# Nanobody mutations at the C-terminal domain of a Ger(x)C spore germination protein

The target was a Ger(x)C family spore germination C-terminal domain-containing protein from Bacillaceae, possibly a single domain of it: MIKKGENSVCEFVGGAVIKNGKMVEVINPDETLLYNAFNDESNQGKIEVLDEGSVMILGNRMNHASSIIDGRPHFHSDLRLSVMVLETKGEASREEIKEALTALLLERYDRMFSKIQSSEADILGIGQYFRKEISREELKKWRSKYYPELVFTQDIVINIQNEGNLRMPSDKES

The starting binder was a 113-residue nanobody: QVQLQESGGGLVQPGGSLRLSCAASGTKRKPYLLGWYRQAPGKERELVASITLTRYTIYAESVEGRFTISRDNVKNTLYLQMNSLKPEDTAMYYCRDRVRQSWGQGTQVTVSS

Computed backbone of the complex, before any changes:
Amino acid sequence: MIKKGENSVCEFVGGAVIKNGKMVEVINPDETLLYNAFNDESNQGKIEVLDEGSVMILGNRMNHASSIIDGRPHFHSDLRLSVMVLETKGEASREEIKEALTALLLERYDRMFSKIQSSEADILGIGQYFRKEISREELKKWRSKYYPELVFTQDIVINIQNEGNLRMPSDKES
Amino acid sequence: QVQLQESGGGLVQPGGSLRLSCAASGTKRKPYLLGWYRQAPGKERELVASITLTRYTIYAESVEGRFTISRDNVKNTLYLQMNSLKPEDTAMYYCRDRVRQSWGQGTQVTVSS
């Protein structure tokens, strides 16, 4: 790889953040979905959805919006996740699976962002979205001045793809 | 859908304590993710603390160590114990079902000497 003698910046190693040779923050493996989606990368695999069941990831898309409001940076992400239900536990309904998965992903997002923000490592590269919002000179202060005050929000929309989405549901309960 | 009603706000001196409550009703499914938000005059609404059905908690850095979020899943009630209150904690406090994106009406907390 392009391994140069860089010895100043954070380094991403297996879900960990390394800053100046020290481990600073850790991206938990279960947070990788959100990290990949943020970078417009595909995700695959199974998600255990709390006590309600499990789903298979079919696709993801995340859109971002940035703004400066009253001097504070605001960053909003919309995650759209398509899944297929693999198992349901008990009598979990389709809606219960959606709500549980939404809660799970929101909690994982909160946890991941909190760790990254408290380390002042902009591992998600959010500063680049503010190039049109603040001057080049002010962007040099991103990590010290703006990032600690960043307001970060997330919307999540789950689309379940199964017999109900394929058209002829063989067991349509009204 | 879900109905949320806050209570417990009021006027308190710096260093004092308050306990906020939020009753959730109008739904047969228990809320998976509840949170407290606050909005100070001239500021935007911000997350203060959040708690999952399994009681994982997240706190804003400004309140960690001073505030405690909890929930009673039998009563469907969310709580916020606020200790060591500061003037900067003055705000309207809102309960939210974060999954259903429902808000309560808010309860005012004012910390002044």

The site centred on a largely acidic helical face of the target, where E96, E99, E107 and D110 surround nonpolar A100, A103 and L106. Nearby lay loop residues L50 and D51 and strand residues E52, R72 and H74. Numbering is sequential along each chain, rather than by an antibody scheme.

All structures and outcomes were computed predictions, and none was measured in the laboratory. Each candidate was built from, and compared with, the best design so far. Mutations always refer to the binder.

## 1. L33W+R98M

L33W+R98M was predicted to be strongly deleterious. In the starting design, CDR1 residue L33 lay against target A103 and L106, and CDR3 residue R98 formed a salt bridge with target D110. The candidate had no reliable placement. Methionine cannot form that bridge, and tryptophan may have been too bulky.

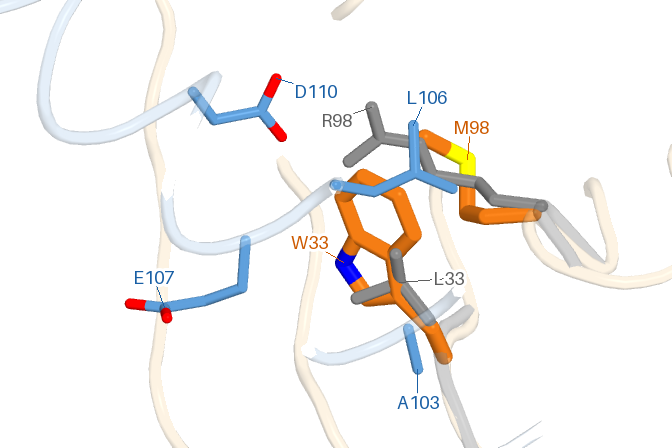
L33W+R98M laid onto the earlier pose near target A103, L106 and D110, with old side chains gray, new ones orange and target residues blue. These views use one predicted model apiece and draw its polar contacts as dashes; the text counts only contacts that most of the models share.

## 2. R29K+Y32K

The modelled interface deteriorated with R29K+Y32K, both in CDR1. Y32 had reached across target L50, E52, E99, A100 and A103, hydrogen-bonding to E52, whereas K32 kept only the alanines. The salt bridge from position 29 moved from target E99 to E96. The pose shifted, and framework E44 lost target H74.

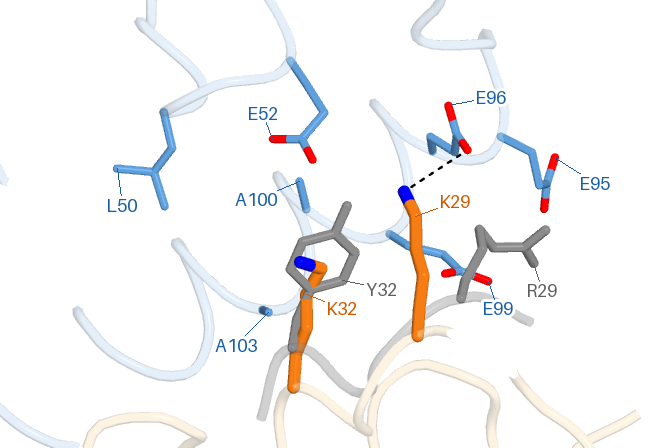
R29K+Y32K with target L50, E52, E96, E99, A100 and A103.

## 3. R29K+Y32F+R98Q

R29K+Y32F+R98Q was predicted to be highly deleterious, and its binding mode was uncertain. Phenylalanine kept the ring but lacked the hydroxyl suited to target E52, while glutamine removed the charge facing target D110. Either loss could have contributed.

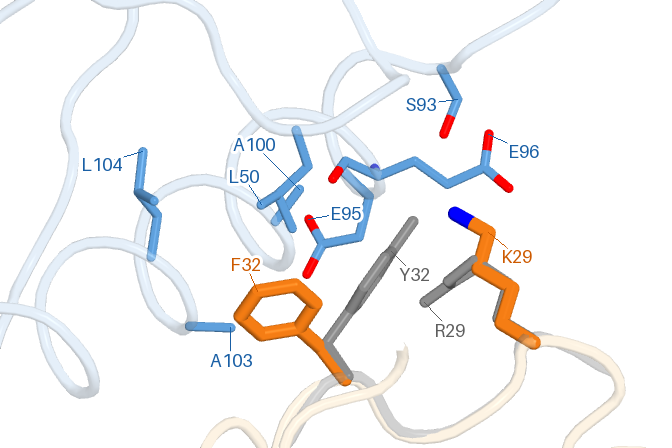
R29K+Y32F laid onto the earlier pose near target L50, E96, A100 and A103.

## 4. Y32V+I58V

With Y32V+I58V, the modelled interface deteriorated sharply, leaving no trustworthy pose. Both side chains became shorter. Valine probably could not span the surface covered by Y32, and may also have reduced the contact that CDR2 residue I58 made with target D110 and R111.

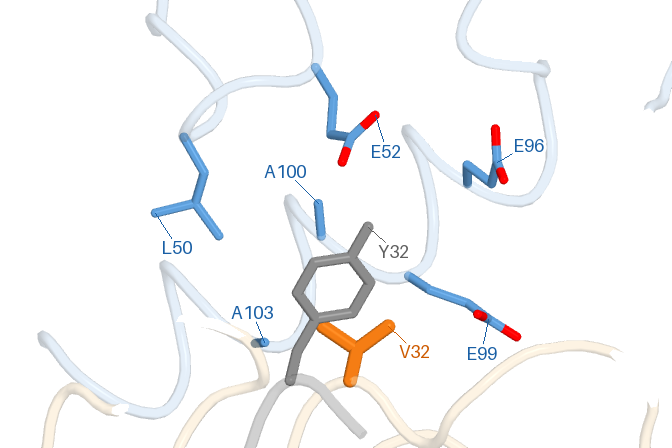
Y32V with target L50, E52, E99, A100 and A103.

## 5. Y56N+I58L

The CDR2 pair Y56N+I58L was predicted to be strongly beneficial. Y56 had only grazed target E107 and N56 made no persistent contact, while L58 lay against target D110 and R111 as isoleucine had. These local contacts did not explain the gain.

Elsewhere, binder K30 gained a salt bridge to target E52, and R98 settled against target L106. Binder R29 lost contact with E96, Y32 with A103, and E44 its hydrogen bond to H74. The candidate became the best design so far.

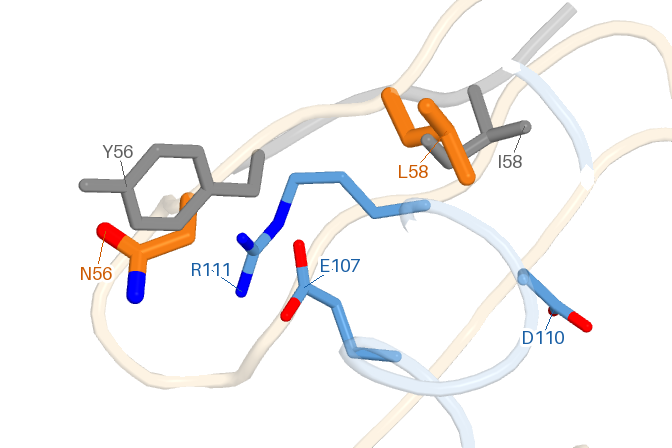
Y56N+I58L with target E107, D110 and R111.

## 6. Y32M+R100K

Y32M+R100K was predicted to be deleterious. In CDR3, K100 preserved the arginine's salt bridge to target E99. M32 touched target A100 and A103 but gave up L50, E99 and the hydrogen bond to E52, and the bridge from binder K30 to E52 also disappeared. The tyrosine's removal was therefore the likelier cause.

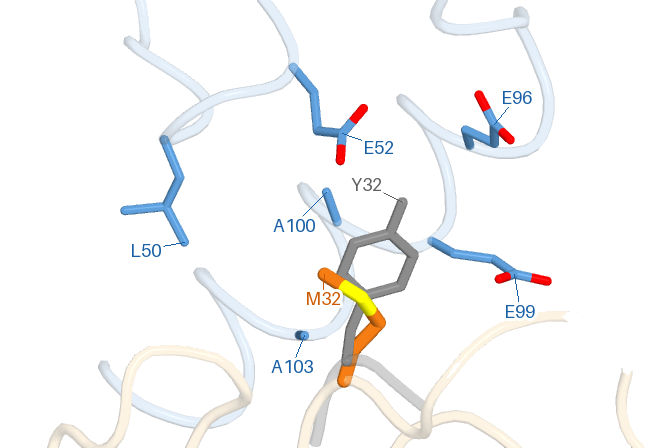
Y32M with target L50, E52, E99, A100 and A103.

## 7. R29M+L33K+R98K

The modelled interface deteriorated markedly under R29M+L33K+R98K, and the nanobody adopted a different pose. K33 left the nonpolar patch to pair with target D51 and E52, and K98 exchanged target D110 for D51. M29 lay against target L106 and E107, with no bridge to E99. New salt bridges apparently did not compensate for the lost arrangement.

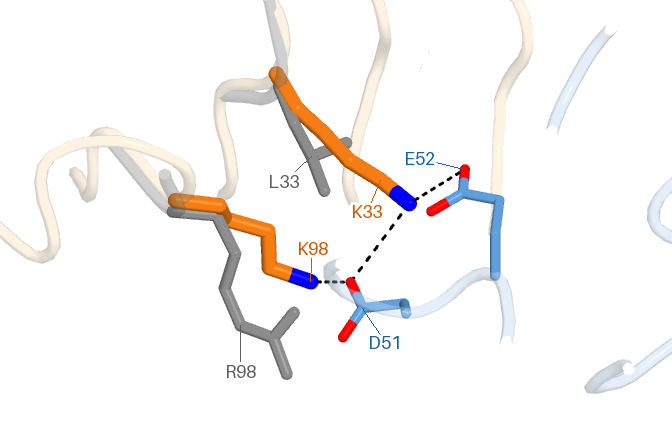
L33K+R98K with target D51 and E52, the old binder laid onto the new pose.

## 8. R29K+P31L+T54D

R29K+P31L+T54D improved the modelled interface. K29 retained the salt bridge to target E99, and CDR1 position 31 had no lasting contact before or after. In CDR2, T54 had touched target L50, whereas D54 sat near the like charge of target D51, normally an unfavorable arrangement.

Binder V99 lost target T102, but framework E44 gained a salt bridge to target R72, which may have outweighed these costs. No single mutation could be credited, and all were carried forward in the best design so far.

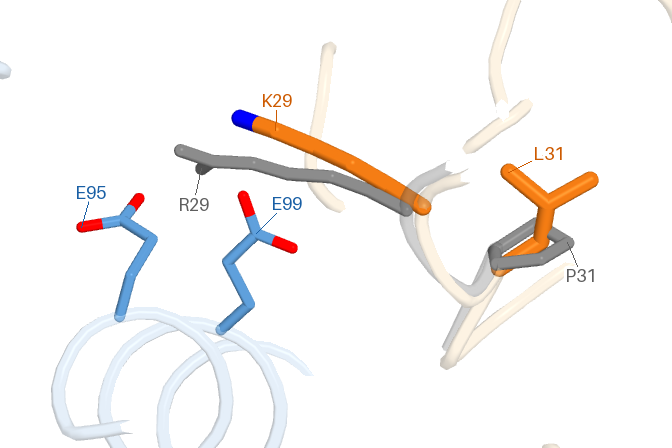
R29K+P31L with target E95 and E99.

## 9. R98Q+Q101K

R98Q+Q101K, in CDR3, was predicted to be deleterious. The pose changed, and Q98 merely brushed target L50, whereas the arginine had engaged target L106 and D110. Position 101, previously without a stable contact, now bridged to target D51. This suggested that a positive charge elsewhere in the loop could not replace R98.

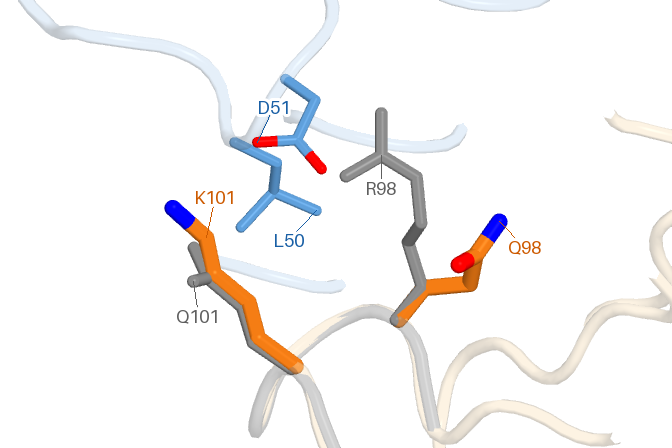
R98Q+Q101K with target L50 and D51, the old binder laid onto the new pose.

## 10. L58S+R98H

The modelled interface deteriorated on introducing L58S+R98H. Small, polar S58 lost target D110 and R111 and only skimmed E107. H98, shorter than arginine and mostly uncharged, held no consistent contact. Both mutations thus withdrew side chains from around target D110.

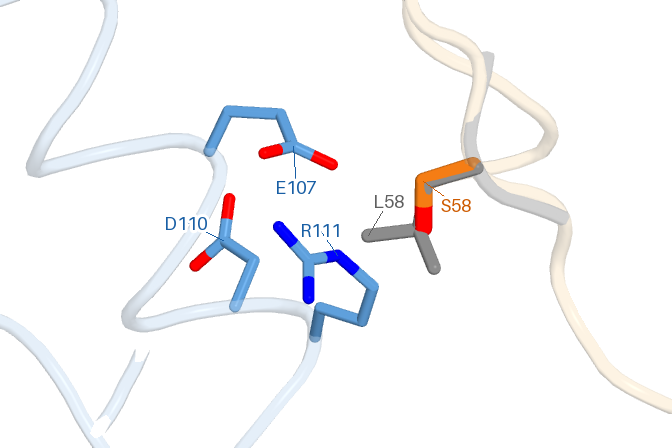
L58S with target E107, D110 and R111.

## 11. L33I+V99K

L33I+V99K was predicted to be severely deleterious, and the nanobody could not be placed dependably. L33 had by now covered target A103, L106 and E107, and CDR3 residue V99 had rested against target E99 and A103. Isoleucine branches nearer the backbone and may have fitted poorly, while lysine may have brought charge too close to the nonpolar patch.

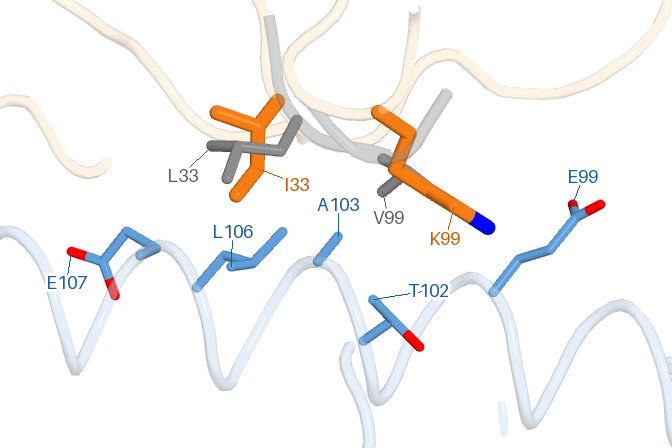
L33I+V99K with target E99, T102, A103, L106 and E107.

## 12. Y32R+R98H

For Y32R+R98H, the predicted effect was deleterious. R32 covered much of the tyrosine's surface and formed a salt bridge with target E52, although it missed L50. H98 made only marginal contact with target L106 and D110, and binder E44 lost target R72. These losses may have masked any value of arginine at position 32.

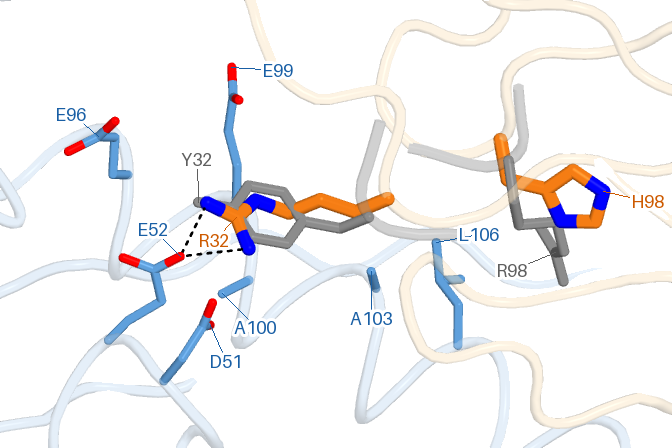
Y32R+R98H with target E52, E99, A100, A103 and L106.

## 13. L33M+T52S

L33M+T52S caused the modelled interface to deteriorate. M33 kept target A103 and E107 but lost L106. In CDR2, S52 lacked threonine's methyl group and no longer held target E107. Binder K29 also lost its bridge to target E99, and R98 its contact with L106. Even conservative changes appeared to loosen the fit against this helix.

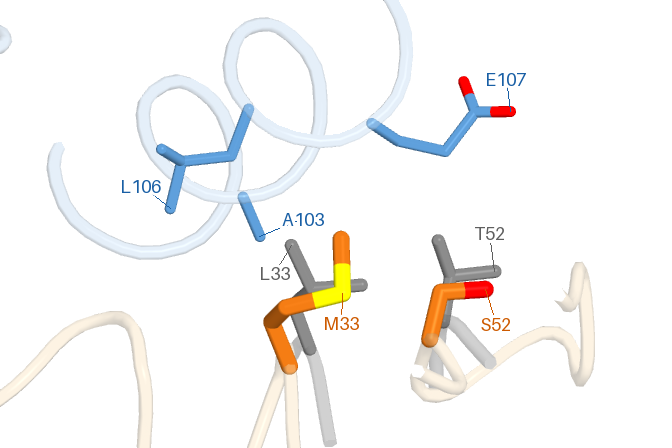
L33M+T52S with target A103, L106 and E107.

## 14. K29R+L58D+R100W

K29R+L58D+R100W was predicted to be strongly deleterious, with no well-defined pose. Arginine at position 29 had bridged to target E99 in earlier designs, making it the least likely cause. Aspartate introduced a negative charge where L58 had met target D110, and tryptophan could not reproduce the salt bridge from R100 to E99.

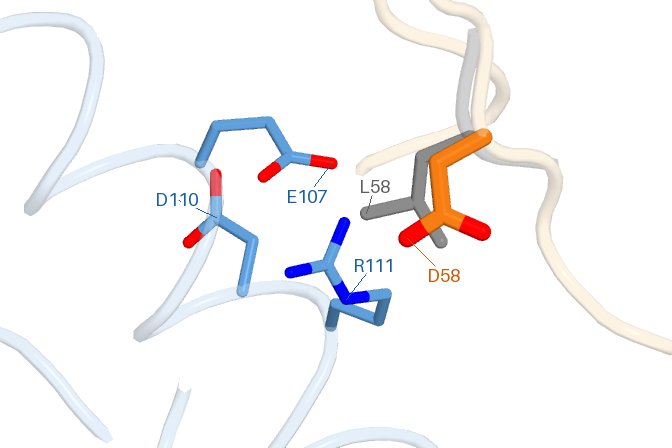
L58D laid onto the earlier pose near target E107, D110 and R111.

## 15. K30H+L33V

A large deterioration of the modelled interface followed K30H+L33V. H30 lost the salt bridge to target E52, and the shorter V33 reached only target A103. The pose shifted, separating binder Y32 from target L50 and E52, and K29 from E99. New bridges from binder E46 to target R72 and binder R96 to target D155 apparently could not offset the CDR1 losses.

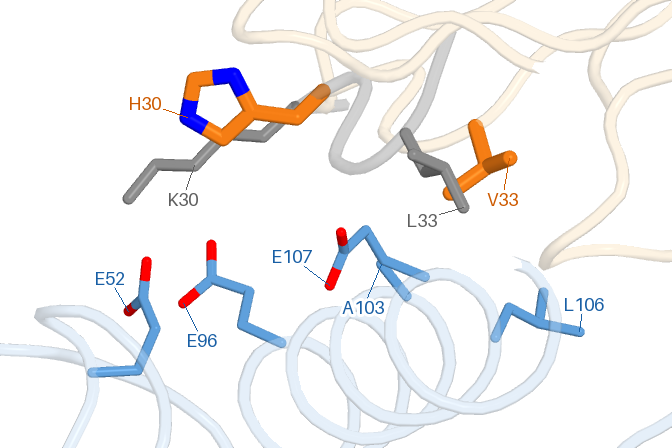
K30H+L33V with target E52, A103, L106 and E107.

## 16. K29H+Y32N+D54Y

K29H+Y32N+D54Y was predicted to be highly deleterious. Y54 removed the like-charge pairing with target D51, touched L50 and hydrogen-bonded to E52, partly assuming the role of Y32. However, N32 reached only target A103, and H29 lost E99. The bridges from binder K30 to E52 and E44 to R72 also vanished, so any local gain at position 54 was probably outweighed.

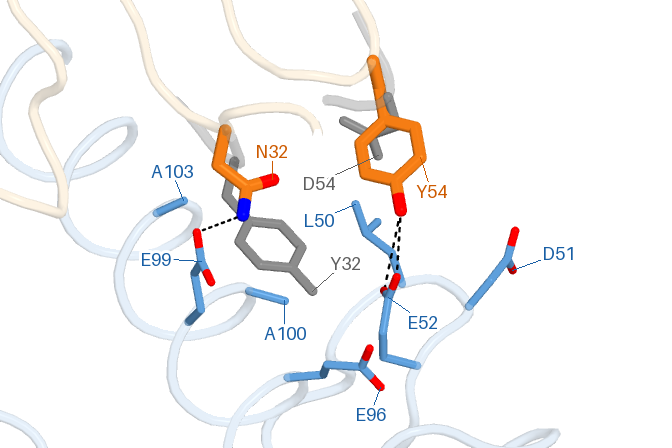
Y32N+D54Y with target L50, D51, E52, E99, A100 and A103.

## Final design and preferences of the target

Candidate 8 was the best overall, carrying R29K+P31L+T54D+Y56N+I58L. Its interface was modelled with confidence and was predicted to be much better than that of the starting design.

Its sequence was: QVQLQESGGGLVQPGGSLRLSCAASGTKKKLYLLGWYRQAPGKERELVASITLDRNTLYAESVEGRFTISRDNVKNTLYLQMNSLKPEDTAMYYCRDRVRQSWGQGTQVTVSS

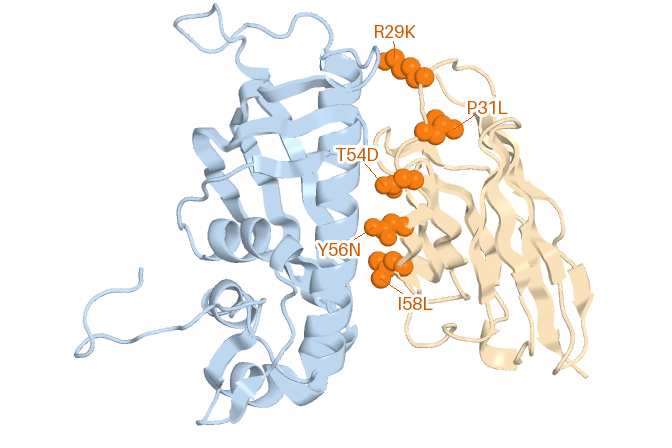
The final complex, with the target pale blue, the binder pale orange and side chains that differ from the start as orange spheres.

Because mutations were always combined, preferences at individual positions remained inferences. The predictions favored a nonpolar centre, with binder L33 and V99 over target A103, L33 extending to L106, and Y32 spanning L50 to A100 while hydrogen-bonding to E52. Every candidate that replaced Y32, L33 or R98 fared worse.

Around this centre, they favored long, positively charged side chains: lysine or arginine at binder positions 29 and 100 for target E99, K30 for E52, and R98 for D110 and L106. Binder T52 supported the contact with target E107, and leucine suited position 58 beside D110 and R111. In the framework, L47 touched target D110, and acidic E44 paired with R72 and touched V151. Positions 31 and 56 needed no direct contact, and D54 was tolerated near target D51 without being shown to help.

The predictions argued against shrinking or charging the nonpolar centre, placing small or acidic residues at position 58, and neutralizing the charges facing target E52, E99 and D110. Lysines that reached target D51 came with different, poorer poses, so positive charge was favored only where it supported the existing fit.